User: The target is coenzyme PQQ synthesis protein D (PqqD) from Acidaminococcus.

Target sequence: MKKEKENYLDRIPCHTSGYRWTRDEGGLVTIHVVHRGFFARLAQDFFNRPSVSHIDLDAFGSALWLSMDGKKNVGDLAQMMESRFGKQVYPLYERLIVFLQMLVQQQFITWKKI

Starting antibody Fv, with heavy (HC) and light (LC) chains each numbered sequentially: VH: DVQLQESGPGLVKPSQSLSLTCSVTGYPNNFTVKYNWIRQFPGNKLEWMGYIFYYGDTRYNPSLKNRVSITRDTSKNQFFLKLNSVTAEDTARYYCTRKFFGPIYWGQGTLVTVSA VL: DIVMTQSQKFMSTSVGDRVSITCKASQNVDDFLAWYQQKPGQSPKLLIYSASTRFTGVPDRFTGSGSGTDFTLTINNMKSEDLADYFCQQLYSTPYTFGAGTKLELK

Predicted complex (target, then binder):
Amino acid sequence: MKKEKENYLDRIPCHTSGYRWTRDEGGLVTIHVVHRGFFARLAQDFFNRPSVSHIDLDAFGSALWLSMDGKKNVGDLAQMMESRFGKQVYPLYERLIVFLQMLVQQQFITWKKI
Amino acid sequence: DVQLQESGPGLVKPSQSLSLTCSVTGYPNNFTVKYNWIRQFPGNKLEWMGYIFYYGDTRYNPSLKNRVSITRDTSKNQFFLKLNSVTAEDTARYYCTRKFFGPIYWGQGTLVTVSA
Amino acid sequence: DIVMTQSQKFMSTSVGDRVSITCKASQNVDDFLAWYQQKPGQSPKLLIYSASTRFTGVPDRFTGSGSGTDFTLTINNMKSEDLADYFCQQLYSTPYTFGAGTKLELK
Repeated sequence: MKKEKENYLDRIPCHTSGYRWTRDEGGLVTIHVVHRGFFARLAQDFFNRPSVSHIDLDAFGSALWLSMDGKKNVGDLAQMMESRFGKQVYPLYERLIVFLQMLVQQQFITWKKI
Repeated sequence: DVQLQESGPGLVKPSQSLSLTCSVTGYPNNFTVKYNWIRQFPGNKLEWMGYIFYYGDTRYNPSLKNRVSITRDTSKNQFFLKLNSVTAEDTARYYCTRKFFGPIYWGQGTLVTVSA
Repeated sequence: DIVMTQSQKFMSTSVGDRVSITCKASQNVDDFLAWYQQKPGQSPKLLIYSASTRFTGVPDRFTGSGSGTDFTLTINNMKSEDLADYFCQQLYSTPYTFGAGTKLELK
């Protein structure tokens, strides 16, 4: 198969199953945990991180969350964000990567396996 | 780690505007970080006034919607409360808080008295 | 608005006791609930978030329980430094309303 190197922009984020989310009147997303996933508990124990039952997202985070369809990679999401929000999302790459890393760390998303 | 400090005038005359600053030290700030303004009345009742996300989105308590605005200056990591047309009933200790995921950090609070 | 009711305004207790402070929401708030301790002249201090998760540095004699509408803060082996006001707050939907507080007193 192809090379083992993986560009971060080629990774595909997926919503972790078992988490539901809601939108408020203004379209802002809240991610909730109805049942804590095994990996969230493991990360909590192993990395001594605080338990989180929900996370509120601003307009940019909400748009990103809603665009994660299991098909768009990080590069596609970045392009969508720049197209939709223009310069308001700058510094785009830093904000996007930090956000995605945080969601992975909290087990709200996983990377699609290839 | 995270420290918040409220500042502003301690005395405001009725019908004027109350303006407070929340100065924040400590990191990080991102899409999920919210800064709230909360006040505590004489008699200890607590009231959430509103929040601003670090990048600018706001929500306000409907009971205060037409009088309150929350703004920010990210270059100074400061957040601002403005409350218009104050009365003696707005006398309270005003707090800013920072929520990042679950943990919530509170400032020391600043007392504002509304009196002629 | 979601009304948060702490039906016990005052509770008399003794050192060593098990104390339970209740908070009831007027509608479902899932586990989006925080508990605070406040001593005179101080800001509220977070004890519990997400209904049952202890904040860093909070002694394990403090436990939070409940979900939906009925919540309890329990203090096991009450100590004199635990005499304070205790507030709940829902974080489910804005406005993020507080309970009226419960004051722990000796005797």

Expert: All structures and outcomes here are computed predictions rather than laboratory measurements.

User: What happens with HC R59K and HC F101Q?

Expert: Predicted affinity is higher, and this becomes the baseline. In CDR-H2, Lys59 gives up arginine's salt bridge to target Asp24. In CDR-H3, Phe101 touched target Val52, Ile55, Met102 and Gln106, while Gln101 keeps only Ile55. The binder shifts, bringing HC Phe31 against target Met102 and HC Thr32 against target Asp56. The new seating may outweigh the lost contacts, though neither mutation can be credited alone.

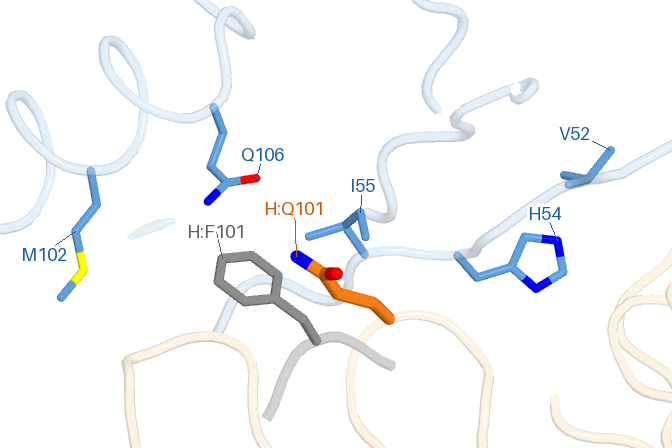
HC F101Q near target Val52, Ile55, Met102 and Gln106, with the old side chain gray, the new one orange and the target blue. Throughout, dashed lines are the polar contacts of just the one model drawn; only those that persist from model to model count as bonds in the text.

User: Next, HC F31P with HC Y55D?

Expert: Predicted affinity is far lower, with no reliable binding pose. Phe31 in CDR-H1 lay against target Leu57, Phe99 and Met102, and Tyr55 in CDR-H2 against target Arg95. Both rings disappear, and proline also constrains the backbone, so either mutation could be responsible.

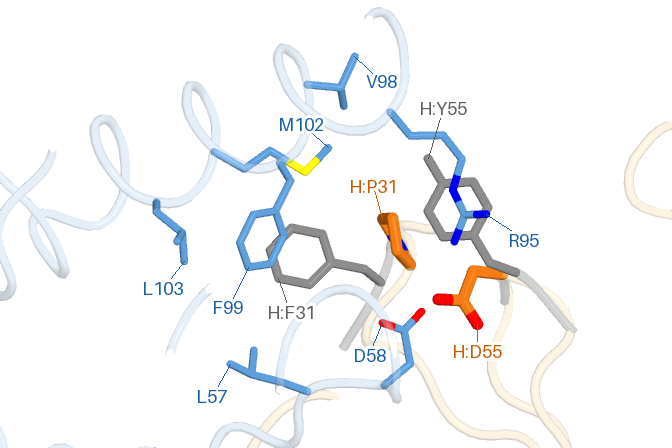
HC F31P and Y55D laid onto the earlier pose, near target Leu57, Arg95, Phe99 and Met102.

User: How about HC Y55M with LC F32H?

Expert: The pair gives lower predicted affinity. Met55 keeps target Arg95 and adds Asp58 and Phe60. In CDR-L1, His32 hydrogen-bonds to target His54 but loses phenylalanine's contacts with target Thr30 and His32. The binder also moves, breaking the salt bridge from HC Lys99 to target Asp56, a plausible cost.

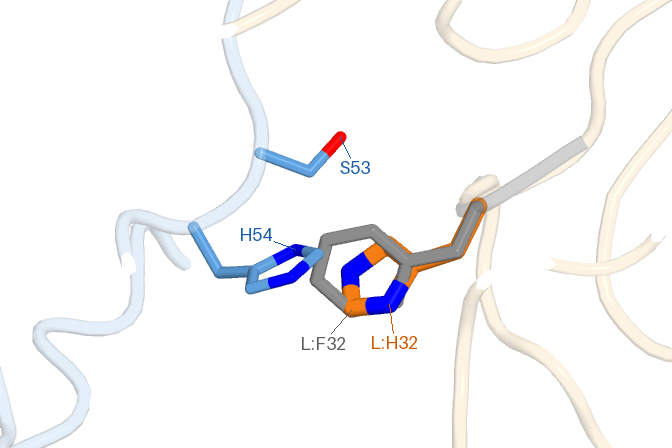
LC F32H beside target Ser53 and His54, with the old binder laid onto the new pose.

User: And HC Y55E with LC F32S?

Expert: Predicted affinity is lower. Glu55 leaves target Arg95 and sits near target Asp58, where like charges probably repel. LC Ser32 hydrogen-bonds to target His54 but cannot cover the surface the ring did. The pose shifts, taking HC Phe31 off target Met102.

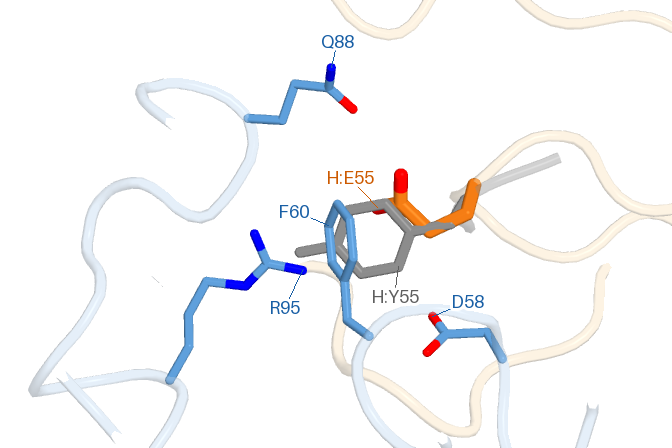
HC Y55E near target Asp58, Phe60 and Arg95, with the old binder laid onto the new pose.

User: What does HC F53I do alone?

Expert: It leaves predicted affinity far lower and the pose uncertain. This CDR-H2 phenylalanine rested on target Asp56, Leu57 and Asp58. Isoleucine is also hydrophobic, which suggests that the ring's size and flat shape matter here.

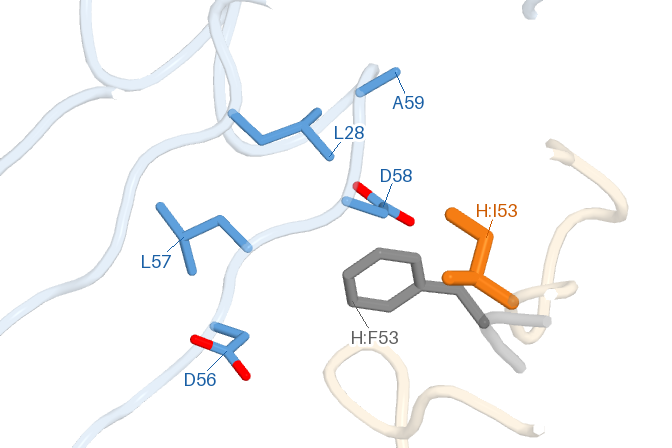
HC F53I near target Leu28, Asp56, Leu57 and Asp58.

User: What about LC T53S?

Expert: Predicted affinity is higher, so the baseline takes this mutation. Threonine in CDR-L2 only grazed target Ser51 and Val52. Serine settles against Ser51 and hydrogen-bonds to the Val52 backbone. Shedding a methyl group may let the hydroxyl approach the start of this target strand.

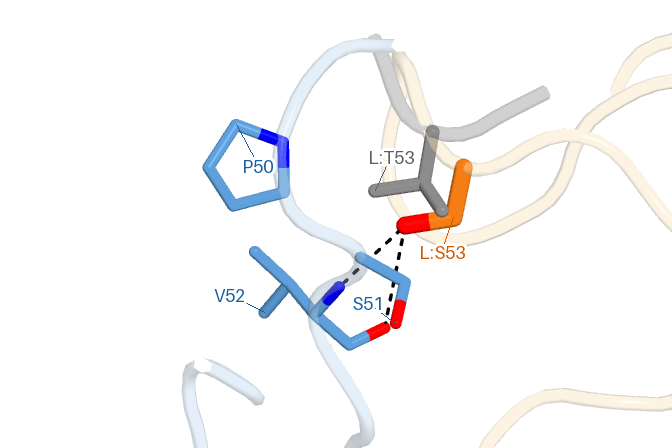
LC T53S beside target Pro50, Ser51 and Val52.

User: How do HC T32I and LC D30Q fare?

Expert: Their predicted affinity is far lower. In CDR-H1, Ile32 keeps target Ile55 but loses threonine's contact with target Asp56. LC Asp30 had no stable partner, and Gln30 merely brushes target Arg20 and His32. Losing a hydroxyl or a charge might matter, but these small contact changes hardly explain so large a drop.

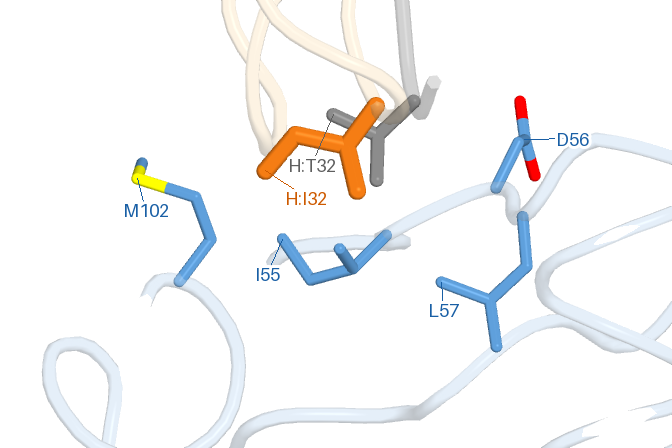
HC T32I near target Ile55, Asp56 and Met102.

User: And LC D30N with LC D31E?

Expert: Predicted affinity comes out lower. Position 30 has no lasting target contact either way. The longer Glu31 keeps aspartate's hydrogen bond to target His54 and adds one to target His32, so the contacts do not account for the decline.

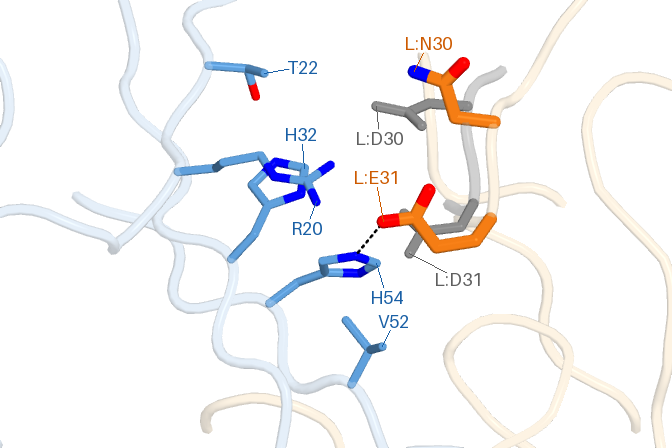
LC D30N and D31E near target Arg20, His32 and His54.

User: What follows from HC D57V and HC K59T?

Expert: Far lower predicted affinity, and no dependable pose. Asp57 hydrogen-bonded to the backbone of target Ala59, despite lying near the like charge of target Asp58. Valine's side chain cannot make that bond. Lys59 had no consistent contact, but its replacement may contribute too.

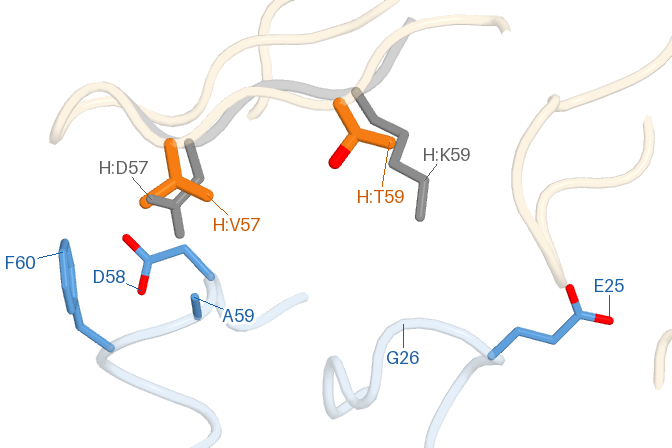
HC D57V and K59T near target Glu25, Asp58 and Ala59.

User: What about LC F32L by itself?

Expert: Predicted affinity is lower. Leucine retains target His54 but loses target Thr30 and His32, and the hydrogen bonds from HC Lys99 and LC Ser50 to the target backbone disappear. A broad ring seems to suit this histidine-bearing surface, consistent with the earlier histidine and serine variants.

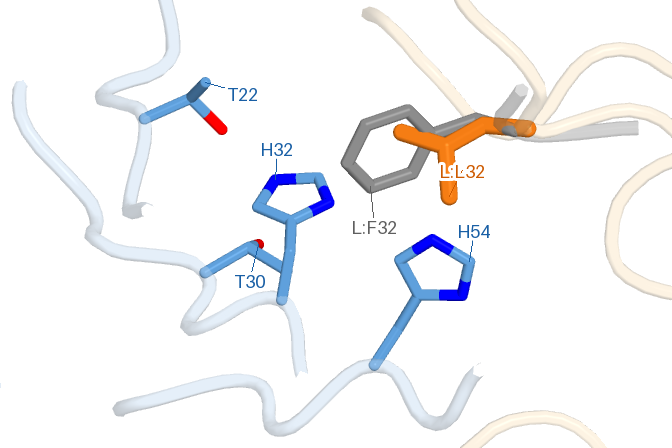
LC F32L near target Thr30, His32 and His54.

User: And HC T32N together with LC D31E?

Expert: This combination has lower predicted affinity. Asn32 only skims target Ile55 and Asp56, where threonine sat firmly. Glu31 trades target His54 for a salt bridge to target Arg20 and a hydrogen bond to target His32. HC Lys99 and LC Ser50 again lose their bonds to the target backbone, which may offset those gains.

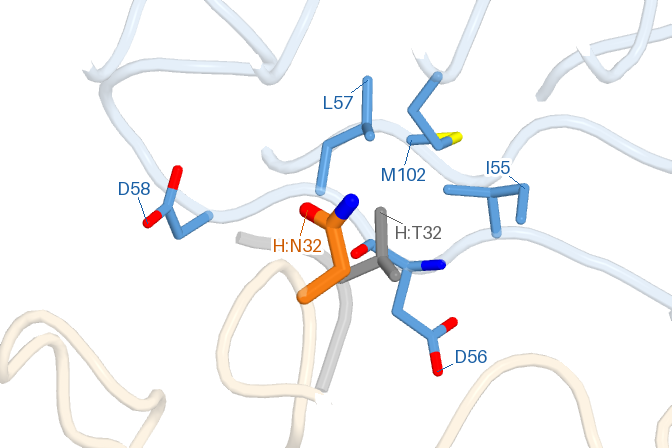
HC T32N near target Ile55, Asp56, Leu57 and Met102.

User: How about HC T32I with LC S50N?

Expert: Predicted affinity is far lower. Ile32 keeps target Ile55 and Asp56 and reaches Met102. In CDR-L2, Asn50 preserves the bond to the target's Val52 backbone and adds one to His54. However, HC Lys99 loses its bond to the His54 backbone, and LC Ser53 leaves target Ser51. Both variants with Ile32 fall steeply, casting suspicion on it without isolating it.

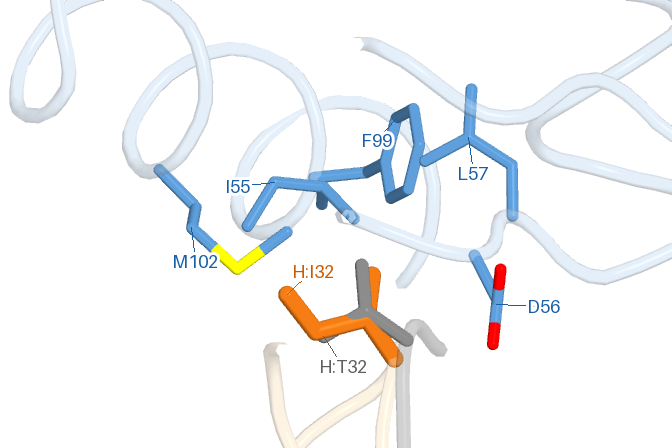
HC T32I amid target Ile55, Asp56, Phe99 and Met102.

User: What happens with HC Y55N and HC D57V?

Expert: The result is lower predicted affinity. Asn55 swaps target Arg95 for a hydrogen bond to target Asp58. Val57 touches Asp58 without charge repulsion but forfeits the bond to the target's Ala59 backbone. HC Lys99 and LC Ser50 lose their backbone bonds too, so relieving the repulsion apparently does not compensate.

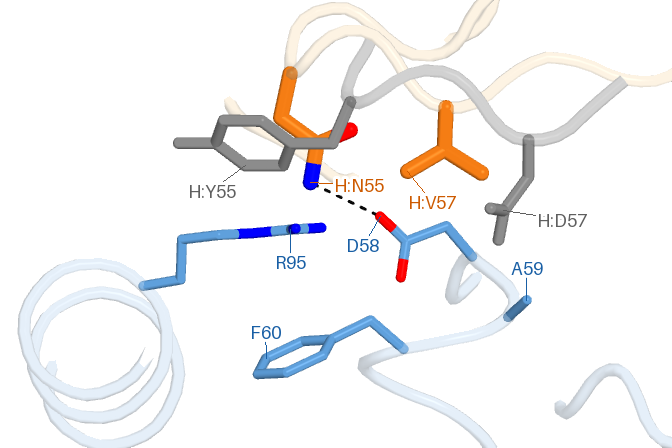
HC Y55N and D57V near target Asp58, Ala59 and Arg95.

User: And HC K99N with LC S93P?

Expert: Predicted affinity ends up far lower. Lys99 in CDR-H3 formed a salt bridge with target Asp56 and bonded to the target's His54 backbone, while Ser93 in CDR-L3 hydrogen-bonded to target Glu25. Neither replacement holds a contact, and the binder shifts. Losing the charge pair is a likely cause, though proline may share the blame.

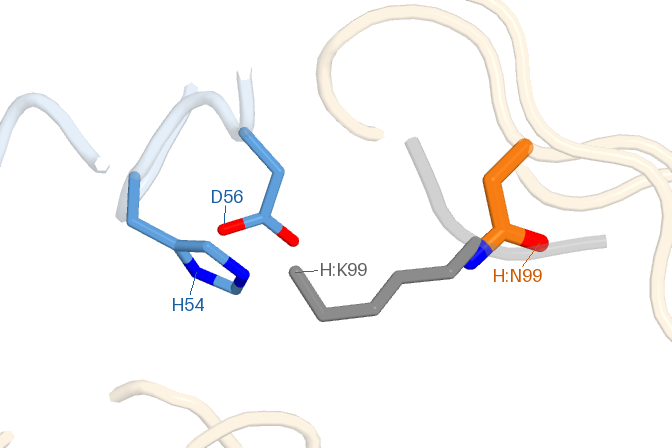
HC K99N near target His54 and Asp56.

User: What does HC Q101Y do?

Expert: It makes predicted affinity far lower. Tyrosine reaches beyond target Ile55 to Val52, Met102 and Gln106, just as the starting phenylalanine did. The pose shifts, HC Phe31 leaves target Met102, and HC Lys99 loses its bond to the target's His54 backbone. Together with the first round, this suggests that a large ring here forces a poorer seating despite touching more.

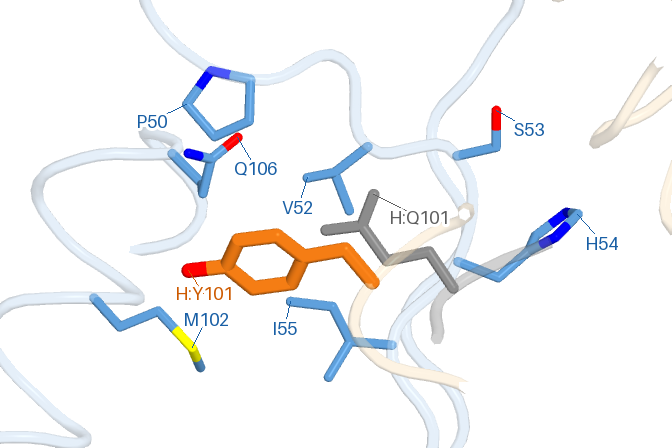
HC Q101Y among target Val52, Ile55, Met102 and Gln106.

User: How about HC N30S with HC G102S?

Expert: Predicted affinity is higher, making this the new baseline. In CDR-H1, Ser30 gives up a marginal contact with target Met102. In CDR-H3, Gly102 scarcely reached the target, whereas Ser102 nestles against target Ser53 and hydrogen-bonds to it. HC Phe31 also exchanges target Leu57 for Val98. The new bond is a plausible explanation, but the mutations are not tested separately.

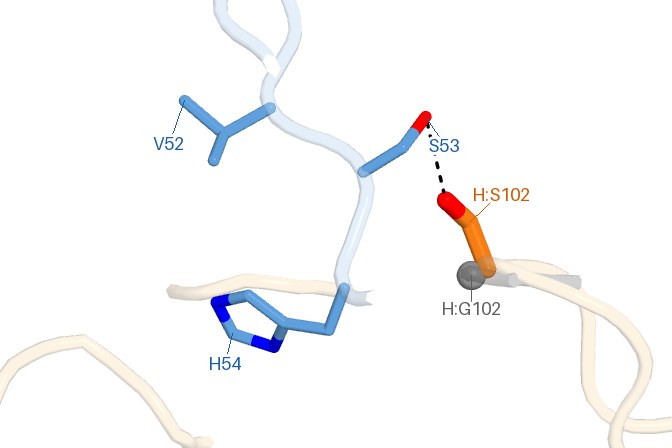
HC G102S beside target Val52, Ser53 and His54.

User: Which design is best overall?

Expert: The one carrying HC N30S, R59K, F101Q and G102S with LC T53S. Its predicted affinity is far higher than the starting design's, and confidence in its modelled interface is moderate.

Final sequence: VH: DVQLQESGPGLVKPSQSLSLTCSVTGYPNSFTVKYNWIRQFPGNKLEWMGYIFYYGDTKYNPSLKNRVSITRDTSKNQFFLKLNSVTAEDTARYYCTRKFQSPIYWGQGTLVTVSA VL: DIVMTQSQKFMSTSVGDRVSITCKASQNVDDFLAWYQQKPGQSPKLLIYSASSRFTGVPDRFTGSGSGTDFTLTINNMKSEDLADYFCQQLYSTPYTFGAGTKLELK

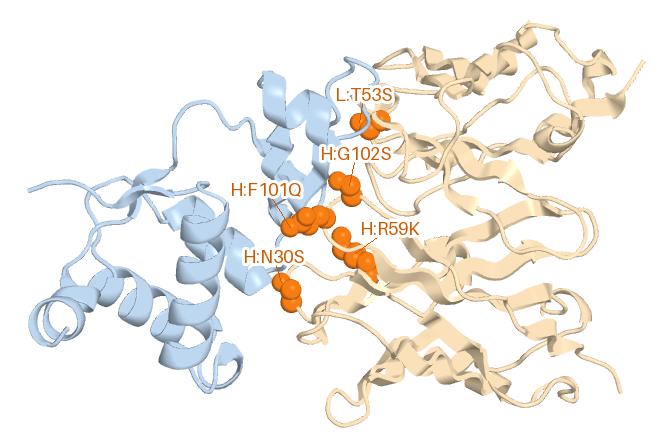
The whole final complex, with the target pale blue, the binder pale orange and side chains that differ from the start as orange spheres.

User: What does this target want from a binder?

Expert: The predictions favor close polar contact along the target strand from Val52 to Asp56. Small hydroxyl side chains suit it: LC Ser50 and LC Ser53 at the Val52 backbone, HC Ser102 at Ser53, and HC Thr32 at Ile55 and Asp56. HC Lys34 and HC Lys99 supply positive charge for target Asp56, and LC Asp31 bonds to target His54.

Aromatic rings are favored around that strand, most clearly HC Phe53 over target Asp56 to Asp58 and LC Phe32 against target Thr30, His32 and His54. With less direct support, HC Phe31 and HC Tyr55 suit the target helix from Arg95 to Met102. At the edges, the final model pairs HC Lys59 with target Glu25, LC Asp30 with target Arg20, and HC Asp57 with the target's Ala59 backbone.

The predictions argue against a large ring at HC 101, where glutamine does better, and against aliphatic replacements at HC 53 or LC 32. From paired mutations only, they also discourage isoleucine at HC 32, acids at HC 55 and removing the charge at HC 99. Above all, they disfavor extra contacts that come at the cost of existing bonds to the target strand.